Interface mutations in a minibinder against a bacterial HIRAN domain-containing protein

The binder covers a surface of the HIRAN domain-containing protein that comprises a hydrophobic strand with accessible backbone, a short helix and the polar loop leading into it, and an N-terminal segment bearing lysines and aliphatic side chains.

Target sequence: MNDLTKVNKNKLIDVLHRGGSNIDIPRPFEREIFLFDTYVAGTTHIENMEEIKNTLYRGKKLLFFREPNNEFDSKAIKIQTETDEKIGYVPKQDNLIFSRLMDAGKILFGRIVQIEFKGKWTKIKIKIFLHEV

Starting binder, 94 residues: MIELTEEQRMIIRAIAQAIDEAEDEDLSEEDRKIATSEARVYFNLLKAAFGGDEGDREMGEYLLEEGIPAEKFVNLAAANGDEKFAELIRKLLQ

Folding the sequences together gives this model.
């Protein structure tokens, strides 16, 4: 028997997948559960970022889409505006837990909390939320 | 009286494991960073579902009951800005 502090990550994923959500939200009026602070990775690779950045503002909702067939990262999560404009990815160092949640059917999204323009670079800080349905 | 579900207990244990992995010198720096993110996300999920004074007490009592290293949760709670929970855990260490 493993010690009490050992948890198999595969078993945890099974728990998260069981019958939808097993985590009850005690506050029904709070439908956005904060999960994590991070940034949008790969903004320098977006060819039309100069046009897109004029539409970015604090509080703006960002949509997340899994890219399980992404050739560089099977855990990849693309970040888009609500008008389908790609702005980057959830950073690889952060994306494992979010990819697992999304693959288990959880709806995740982001909100912009800060935008910094450093010459040609657009640094976009975001918060990641769970939308409880 | 709110009692932890088995799923919530498994999430608490997953947090403990992720903290251990974040501190494991045998893992790569990349893997340790992944574990850090996992611990923080699981913590925020649990607090959203089970937070508050009673929930915090139930979580702390479970950590002691199972022998899970409560000290490691102090650092996690503080890093997430949950000083109230961090203080509760510090008291349990005494």

Binder helix 1 lies along the target's N-terminal segment, while helix 2 crosses target residues Ile33 to Phe36 and Gln93 to Arg100. The structures and binding effects described here are a computational model's presumably reasonable estimates, and none has been measured. Each step is compared with the parent sequence, the best design up to that point. Mutations are always in the binder, and target residues are marked as such.

Step 1. Together, p.Ile11Asp in helix 1 and p.Arg40Lys in helix 2 give a predicted gain and are carried forward. Ile11 rests against target Ile23, whereas Asp11 has no stable partner. Lys40 keeps the arginine's contact with target Phe36 but lacks its salt bridge to target Asp37. The binder shifts, and Glu7, Gln17 and Ser37 also lose interactions, so the contacts do not explain the improvement.

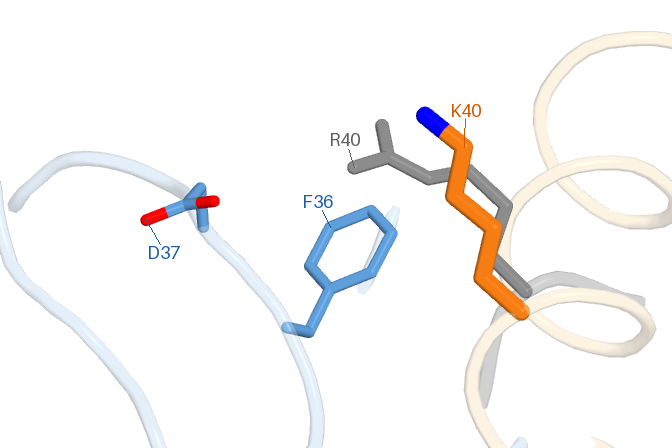
The p.Arg40Lys site, with the old side chain in gray, the new one in orange, and target Phe36 and Asp37 in blue. In every panel, a dashed line is a polar contact in that particular model; a bond that most other predictions lack is treated as absent in the text.

Step 2. The helix 2 pair p.Glu38Ile and p.Ala48Ser underperforms in silico and is dropped. Glu38 only grazes target Leu96 and Ile97, while Ile38 meets target Leu16 in a shifted pose. Ser48 still touches target Ile33 but lacks the alanine's backbone hydrogen bond to target Arg31. Losing either the charge or that bond could be responsible.

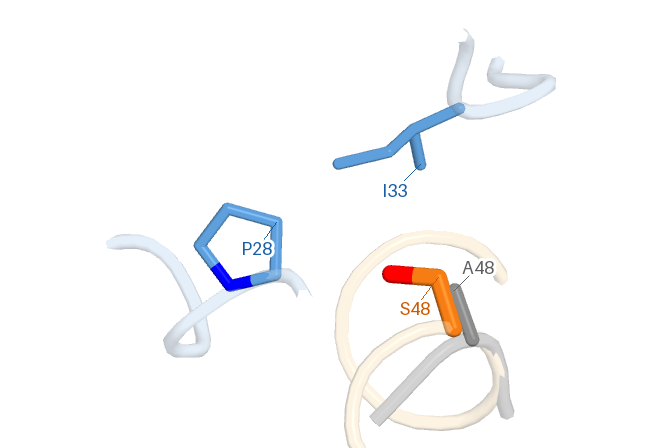
The p.Ala48Ser site with target Pro28 and Ile33.

Step 3. With p.Glu38Asn and p.Asn44Trp, the design is far less likely to bind, by the model, and the parent sequence stays. No reliable complex emerges. Asn44 in helix 2 lies against target Phe34 and hydrogen-bonds to the backbone of target Leu35, an arrangement that a bulky indole probably cannot reproduce. Neutralizing position 38 may also contribute.

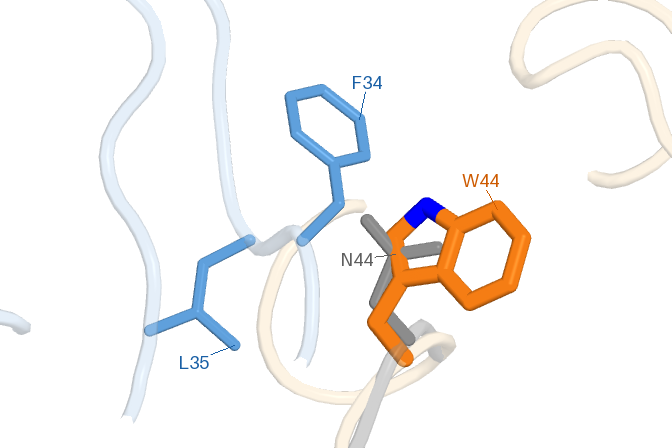
The p.Asn44Trp site with target Phe34 and Leu35.

Step 4. The helix 2 mutation p.Ile34His is predicted to boost binding and is retained. Isoleucine makes only glancing contact with target Gln93 and Leu96. As the pose adjusts, histidine packs against both and hydrogen-bonds to the backbone of target Gln93. Its flat ring plausibly covers this junction of loop and helix better than a branched aliphatic group does.

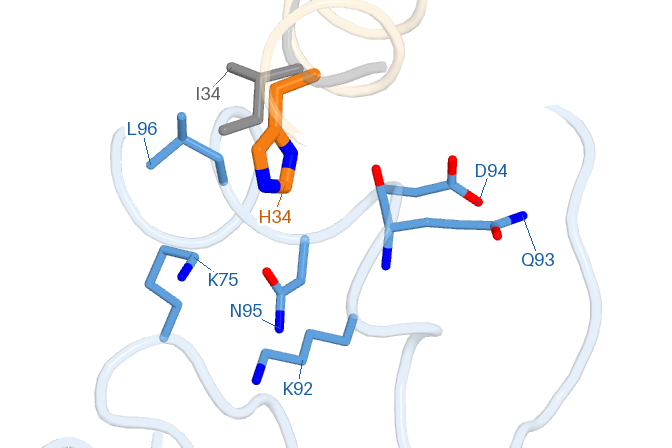
The p.Ile34His site with target Lys75 and Lys92 to Leu96.

Step 5. At the same position, p.His34Thr brings a predicted loss, so histidine remains. The binder moves, and threonine keeps contact with target Leu96 while losing both interactions with target Gln93. It appears too short to span the two residues.

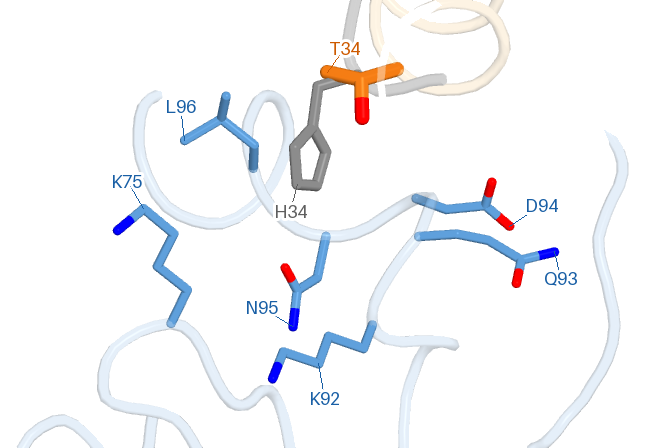
The p.His34Thr site with target Gln93, Leu96 and their neighbors.

Step 6. Introducing p.Ser37Thr in helix 2 leaves predicted binding about the same, and the parent sequence is kept. Serine touches only target Phe36. Threonine, larger by a methyl group, also reaches target Asp94 and Phe98 and hydrogen-bonds to the aspartate. In the shifted pose, Lys33 gains a salt bridge to that aspartate too, yet these additions bring no clear advantage.

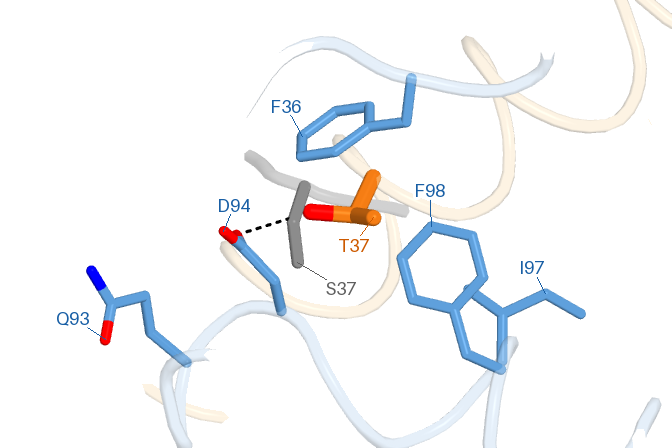
The p.Ser37Thr site with target Phe36, Asp94 and Phe98.

Step 7. A variant carrying p.Leu45Ala in helix 2 and p.Arg57Lys in helix 3 is predicted to bind much more weakly and is discarded. Its placement on the target is uncertain. Leu45 sits against target Leu35, whereas Arg57 has no lasting target contact. Lost hydrophobic packing at position 45 is therefore the likelier cause, though neither mutation is tested alone.

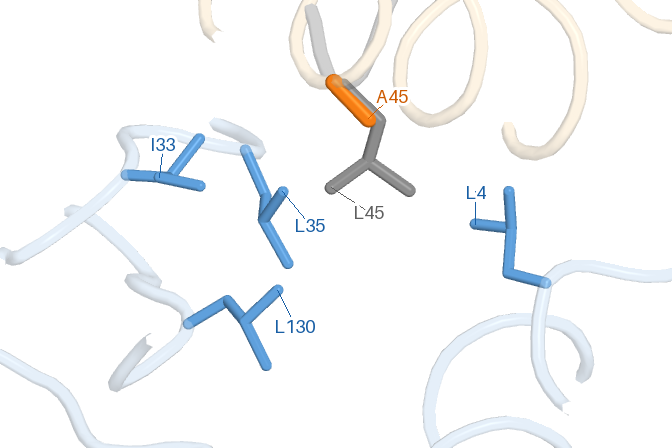
The p.Leu45Ala site with target Leu4, Ile33, Leu35 and Leu130.

Step 8. Combining p.Glu38Asp with p.Lys40Ala causes a large predicted loss, and neither is kept. The model finds no convincing bound arrangement. In the parent sequence, Glu38 touches target Ile97 and pairs with target Arg100, while Lys40 lies on target Phe36. Aspartate keeps the charge but may lack the reach, and alanine probably leaves the aromatic ring less covered.

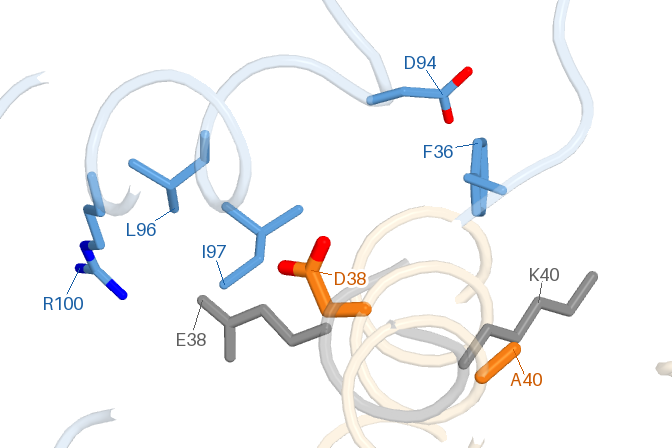
The p.Glu38Asp and p.Lys40Ala sites with target Phe36, Ile97 and Arg100.

Step 9. On its own, p.Asn44Phe is predicted to diminish binding sharply and is rejected. The variant has no dependable pose. Asn44 fits against target Phe34 and Leu35 and hydrogen-bonds to the latter's backbone. A phenyl ring cannot make that bond and may crowd the strand, suggesting that this site needs a compact polar group despite its hydrophobic neighbors.

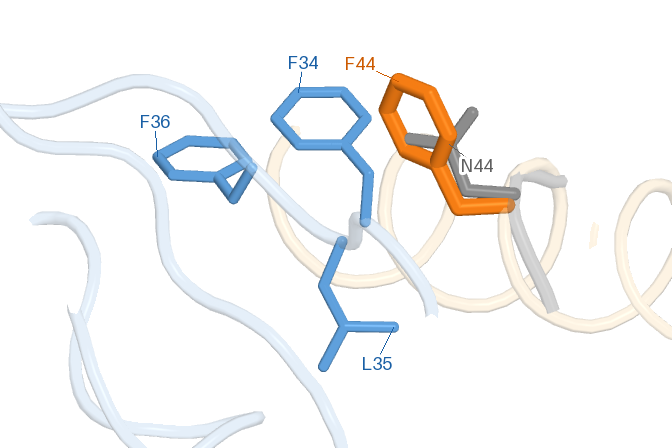
The p.Asn44Phe site with target Phe34, Leu35 and Phe36.

Step 10. With p.Asp11Leu and p.Ser37Thr, the design is predicted to bind more tightly and becomes the parent sequence. Leu11 reaches target Leu12, where aspartate has no steady contact, and Thr37 repeats its interactions from step 6. The binder resettles, bringing Met10 onto target Leu12 and both Glu21 and Glu38 into salt bridges with target Lys9. Because threonine alone is neutral, the hydrophobic leucine probably drives the gain, possibly with its help.

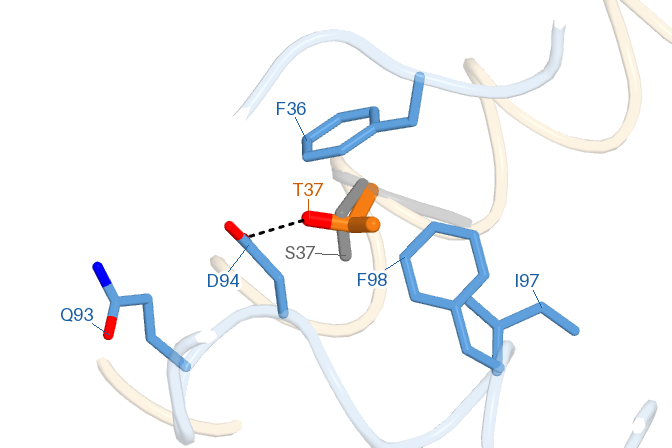
The p.Ser37Thr site with target Phe36, Gln93, Asp94, Ile97 and Phe98.

Step 11. The helix 4 variant p.Phe73Leu outperforms the parent sequence in silico and replaces it. Neither side chain steadily touches the target, so direct contacts offer no explanation. In helix 1, Glu6, Glu7 and Gln17 gain packing against target Val15, Leu16 and Lys6, respectively, perhaps through repacking within the binder.

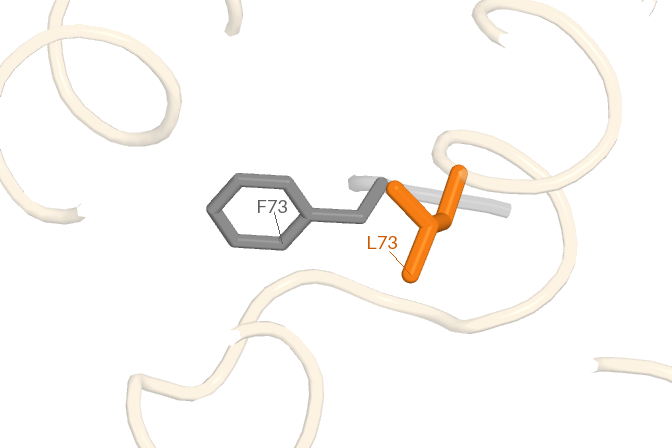
The p.Phe73Leu site, with no target residue near enough to draw.

Step 12. Predicted binding is essentially unchanged by p.His34Tyr, which is not adopted. Tyrosine still covers target Gln93 and Leu96, but gives up histidine's hydrogen bond and its contact with target Asp94. Taken with the isoleucine and threonine variants, this suggests that a ring spanning the site matters more than the bond.

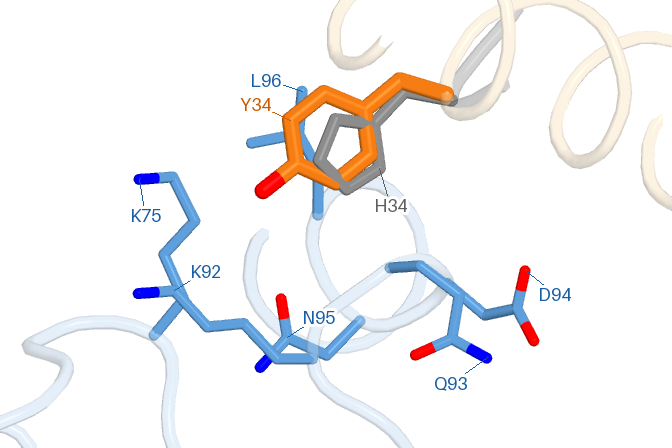
The p.His34Tyr site with target Gln93, Asp94 and Leu96.

Step 13. The helix 1 mutations p.Glu6His and p.Ala14Ile make the design less likely to bind, by the model, and are set aside. His6 loses the glutamate's salt bridge to target Lys11 and its contact with target Val15. Ala14 touches only target Val7, while Ile14 adds target Lys9 and Leu12, and Glu38 gains packing against that lysine. The lost charge pair may outweigh these additions, or isoleucine may crowd the interface.

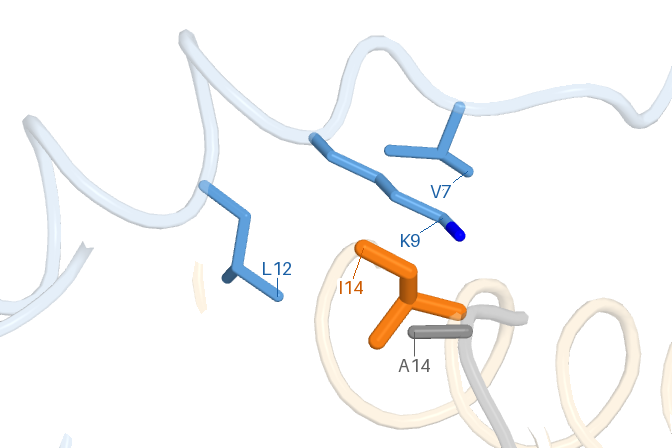
The p.Ala14Ile site with target Val7, Lys9 and Leu12.

Step 14. The p.Lys40Met variant performs about as well in silico as the parent sequence, which stays. Both side chains lie against target Phe36, implying that a long flexible chain serves here with or without a charge.

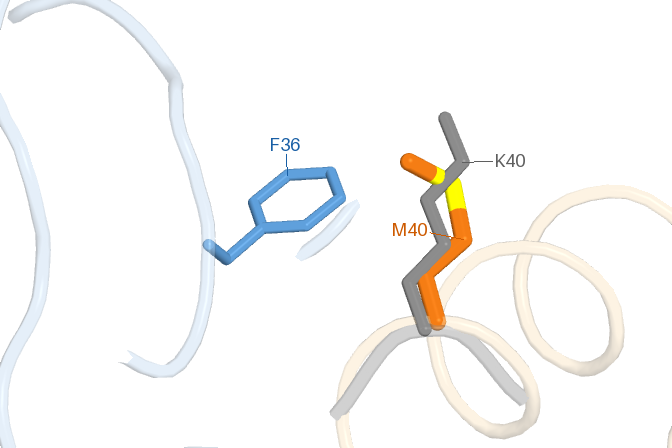
The p.Lys40Met site with target Phe36.

Step 15. Pairing p.Glu7Tyr with p.Thr37Phe produces a large predicted loss, and both are dropped. The complex cannot be modelled with confidence. Glu7 touches target Leu16 and hydrogen-bonds to the backbone of target His17. Thr37 nestles among target Phe36, Asp94 and Phe98, where phenylalanine is plausibly too large. Disruption at either site could account for the result.

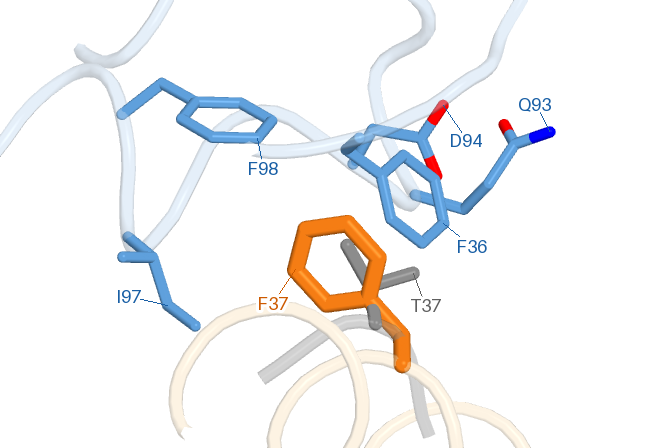
The p.Thr37Phe site with target Phe36, Asp94 and Phe98.

Step 16. A design with p.Ala14Ile and p.Glu38Ile is predicted to bind more weakly and is not retained. Ile38 preserves contact with target Ile97 but cannot form the salt bridges to target Lys9 and Arg100. The pose changes, position 14 leaves target Val7, and Glu6, Glu7 and Met10 each lose packing. Both mutations also occur in earlier unfavorable pairs, but their separate effects are unresolved.

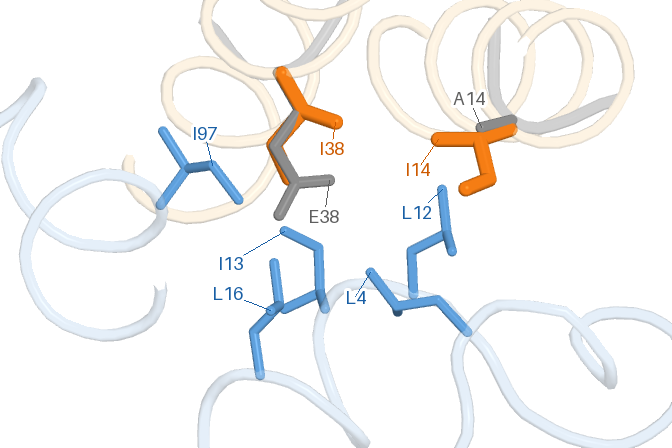
The p.Glu38Ile and p.Ala14Ile sites with target Leu12, Leu16 and Ile97.

Step 17. In helix 2, p.Lys33Arg has little effect on predicted binding, and lysine is kept. Either residue lies against target Gln93 and forms a salt bridge with target Asp94, so the two long basic side chains appear interchangeable.

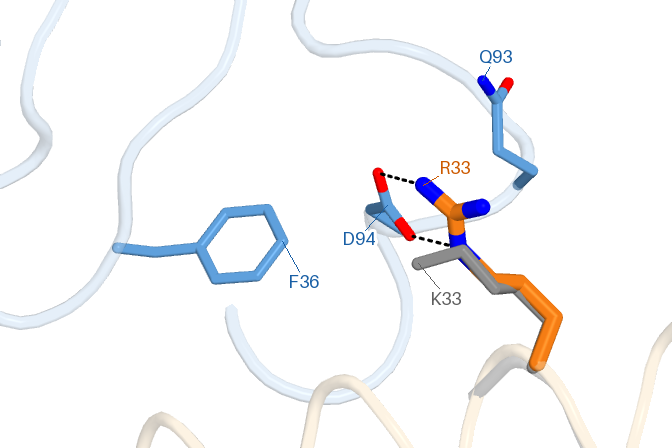
The p.Lys33Arg site with target Phe36, Gln93 and Asp94.

Step 18. The combination of p.Asn44Val and, in helix 4, p.Asn80Phe greatly underperforms in silico and is rejected. Val44 merely brushes target Ile33 to Leu35 and lacks asparagine's hydrogen bond to the strand. Position 80 stays peripheral, skimming target Phe34 before and target Leu35 after. Lys33 also loses its hold on target Gln93 and Asp94, and Thr37 its hydrogen bond. Given step 9, position 44 is the more probable cause.

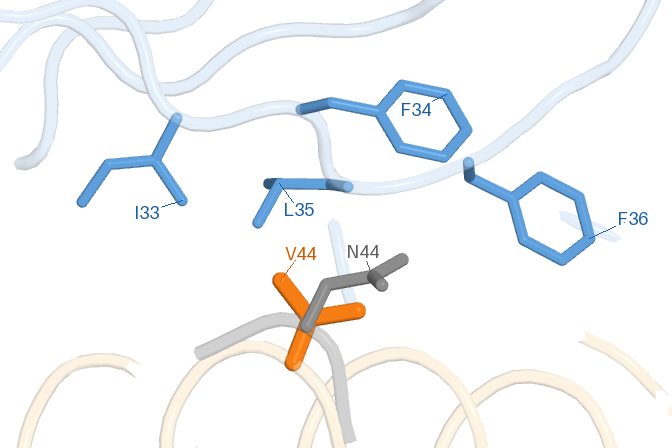
The p.Asn44Val site with target Ile33 to Phe36.

The best design overall comes from step 11 and is predicted to bind far more tightly than the start, with a confidently modelled interface. Its net mutations are p.Ile11Leu, p.Ile34His, p.Ser37Thr, p.Arg40Lys and p.Phe73Leu.

Final binder: MIELTEEQRMLIRAIAQAIDEAEDEDLSEEDRKHATTEAKVYFNLLKAAFGGDEGDREMGEYLLEEGIPAEKLVNLAAANGDEKFAELIRKLLQ

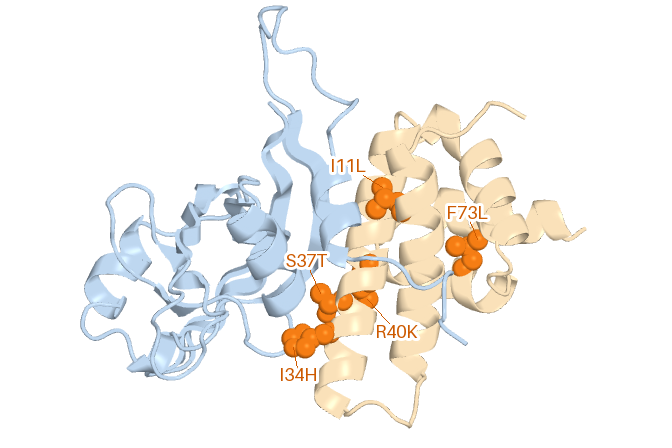
The final complex, with the target in pale blue, the binder in pale orange and side chains that differ from the start as orange spheres.

Against this target, the predictions favor an interface centered on binder helix 2. Asn44 bonds to the target strand's backbone, surrounded by hydrophobic packing from Leu45, Ala48 and the unvaried Val41 and Tyr42. The favored pattern continues with glutamate at 38 to reach target Lys9 and Arg100, a small hydroxyl-bearing residue at 37, and a histidine or tyrosine ring at 34. Lysine or arginine serves at 33, and lysine or methionine at 40. Elsewhere, the predictions favor leucine at 11 against target Leu12 and Leu16, and leucine at 73 away from the interface.

The clearest change to avoid is a hydrophobic replacement for Asn44, followed by a short or branched residue at 34. On evidence from paired mutations only, the predictions also disfavor shortening or neutralizing Glu38, trimming positions 40 or 45 to alanine, adding bulk at 14 or an aromatic ring at 37, and replacing the glutamates at 6 and 7.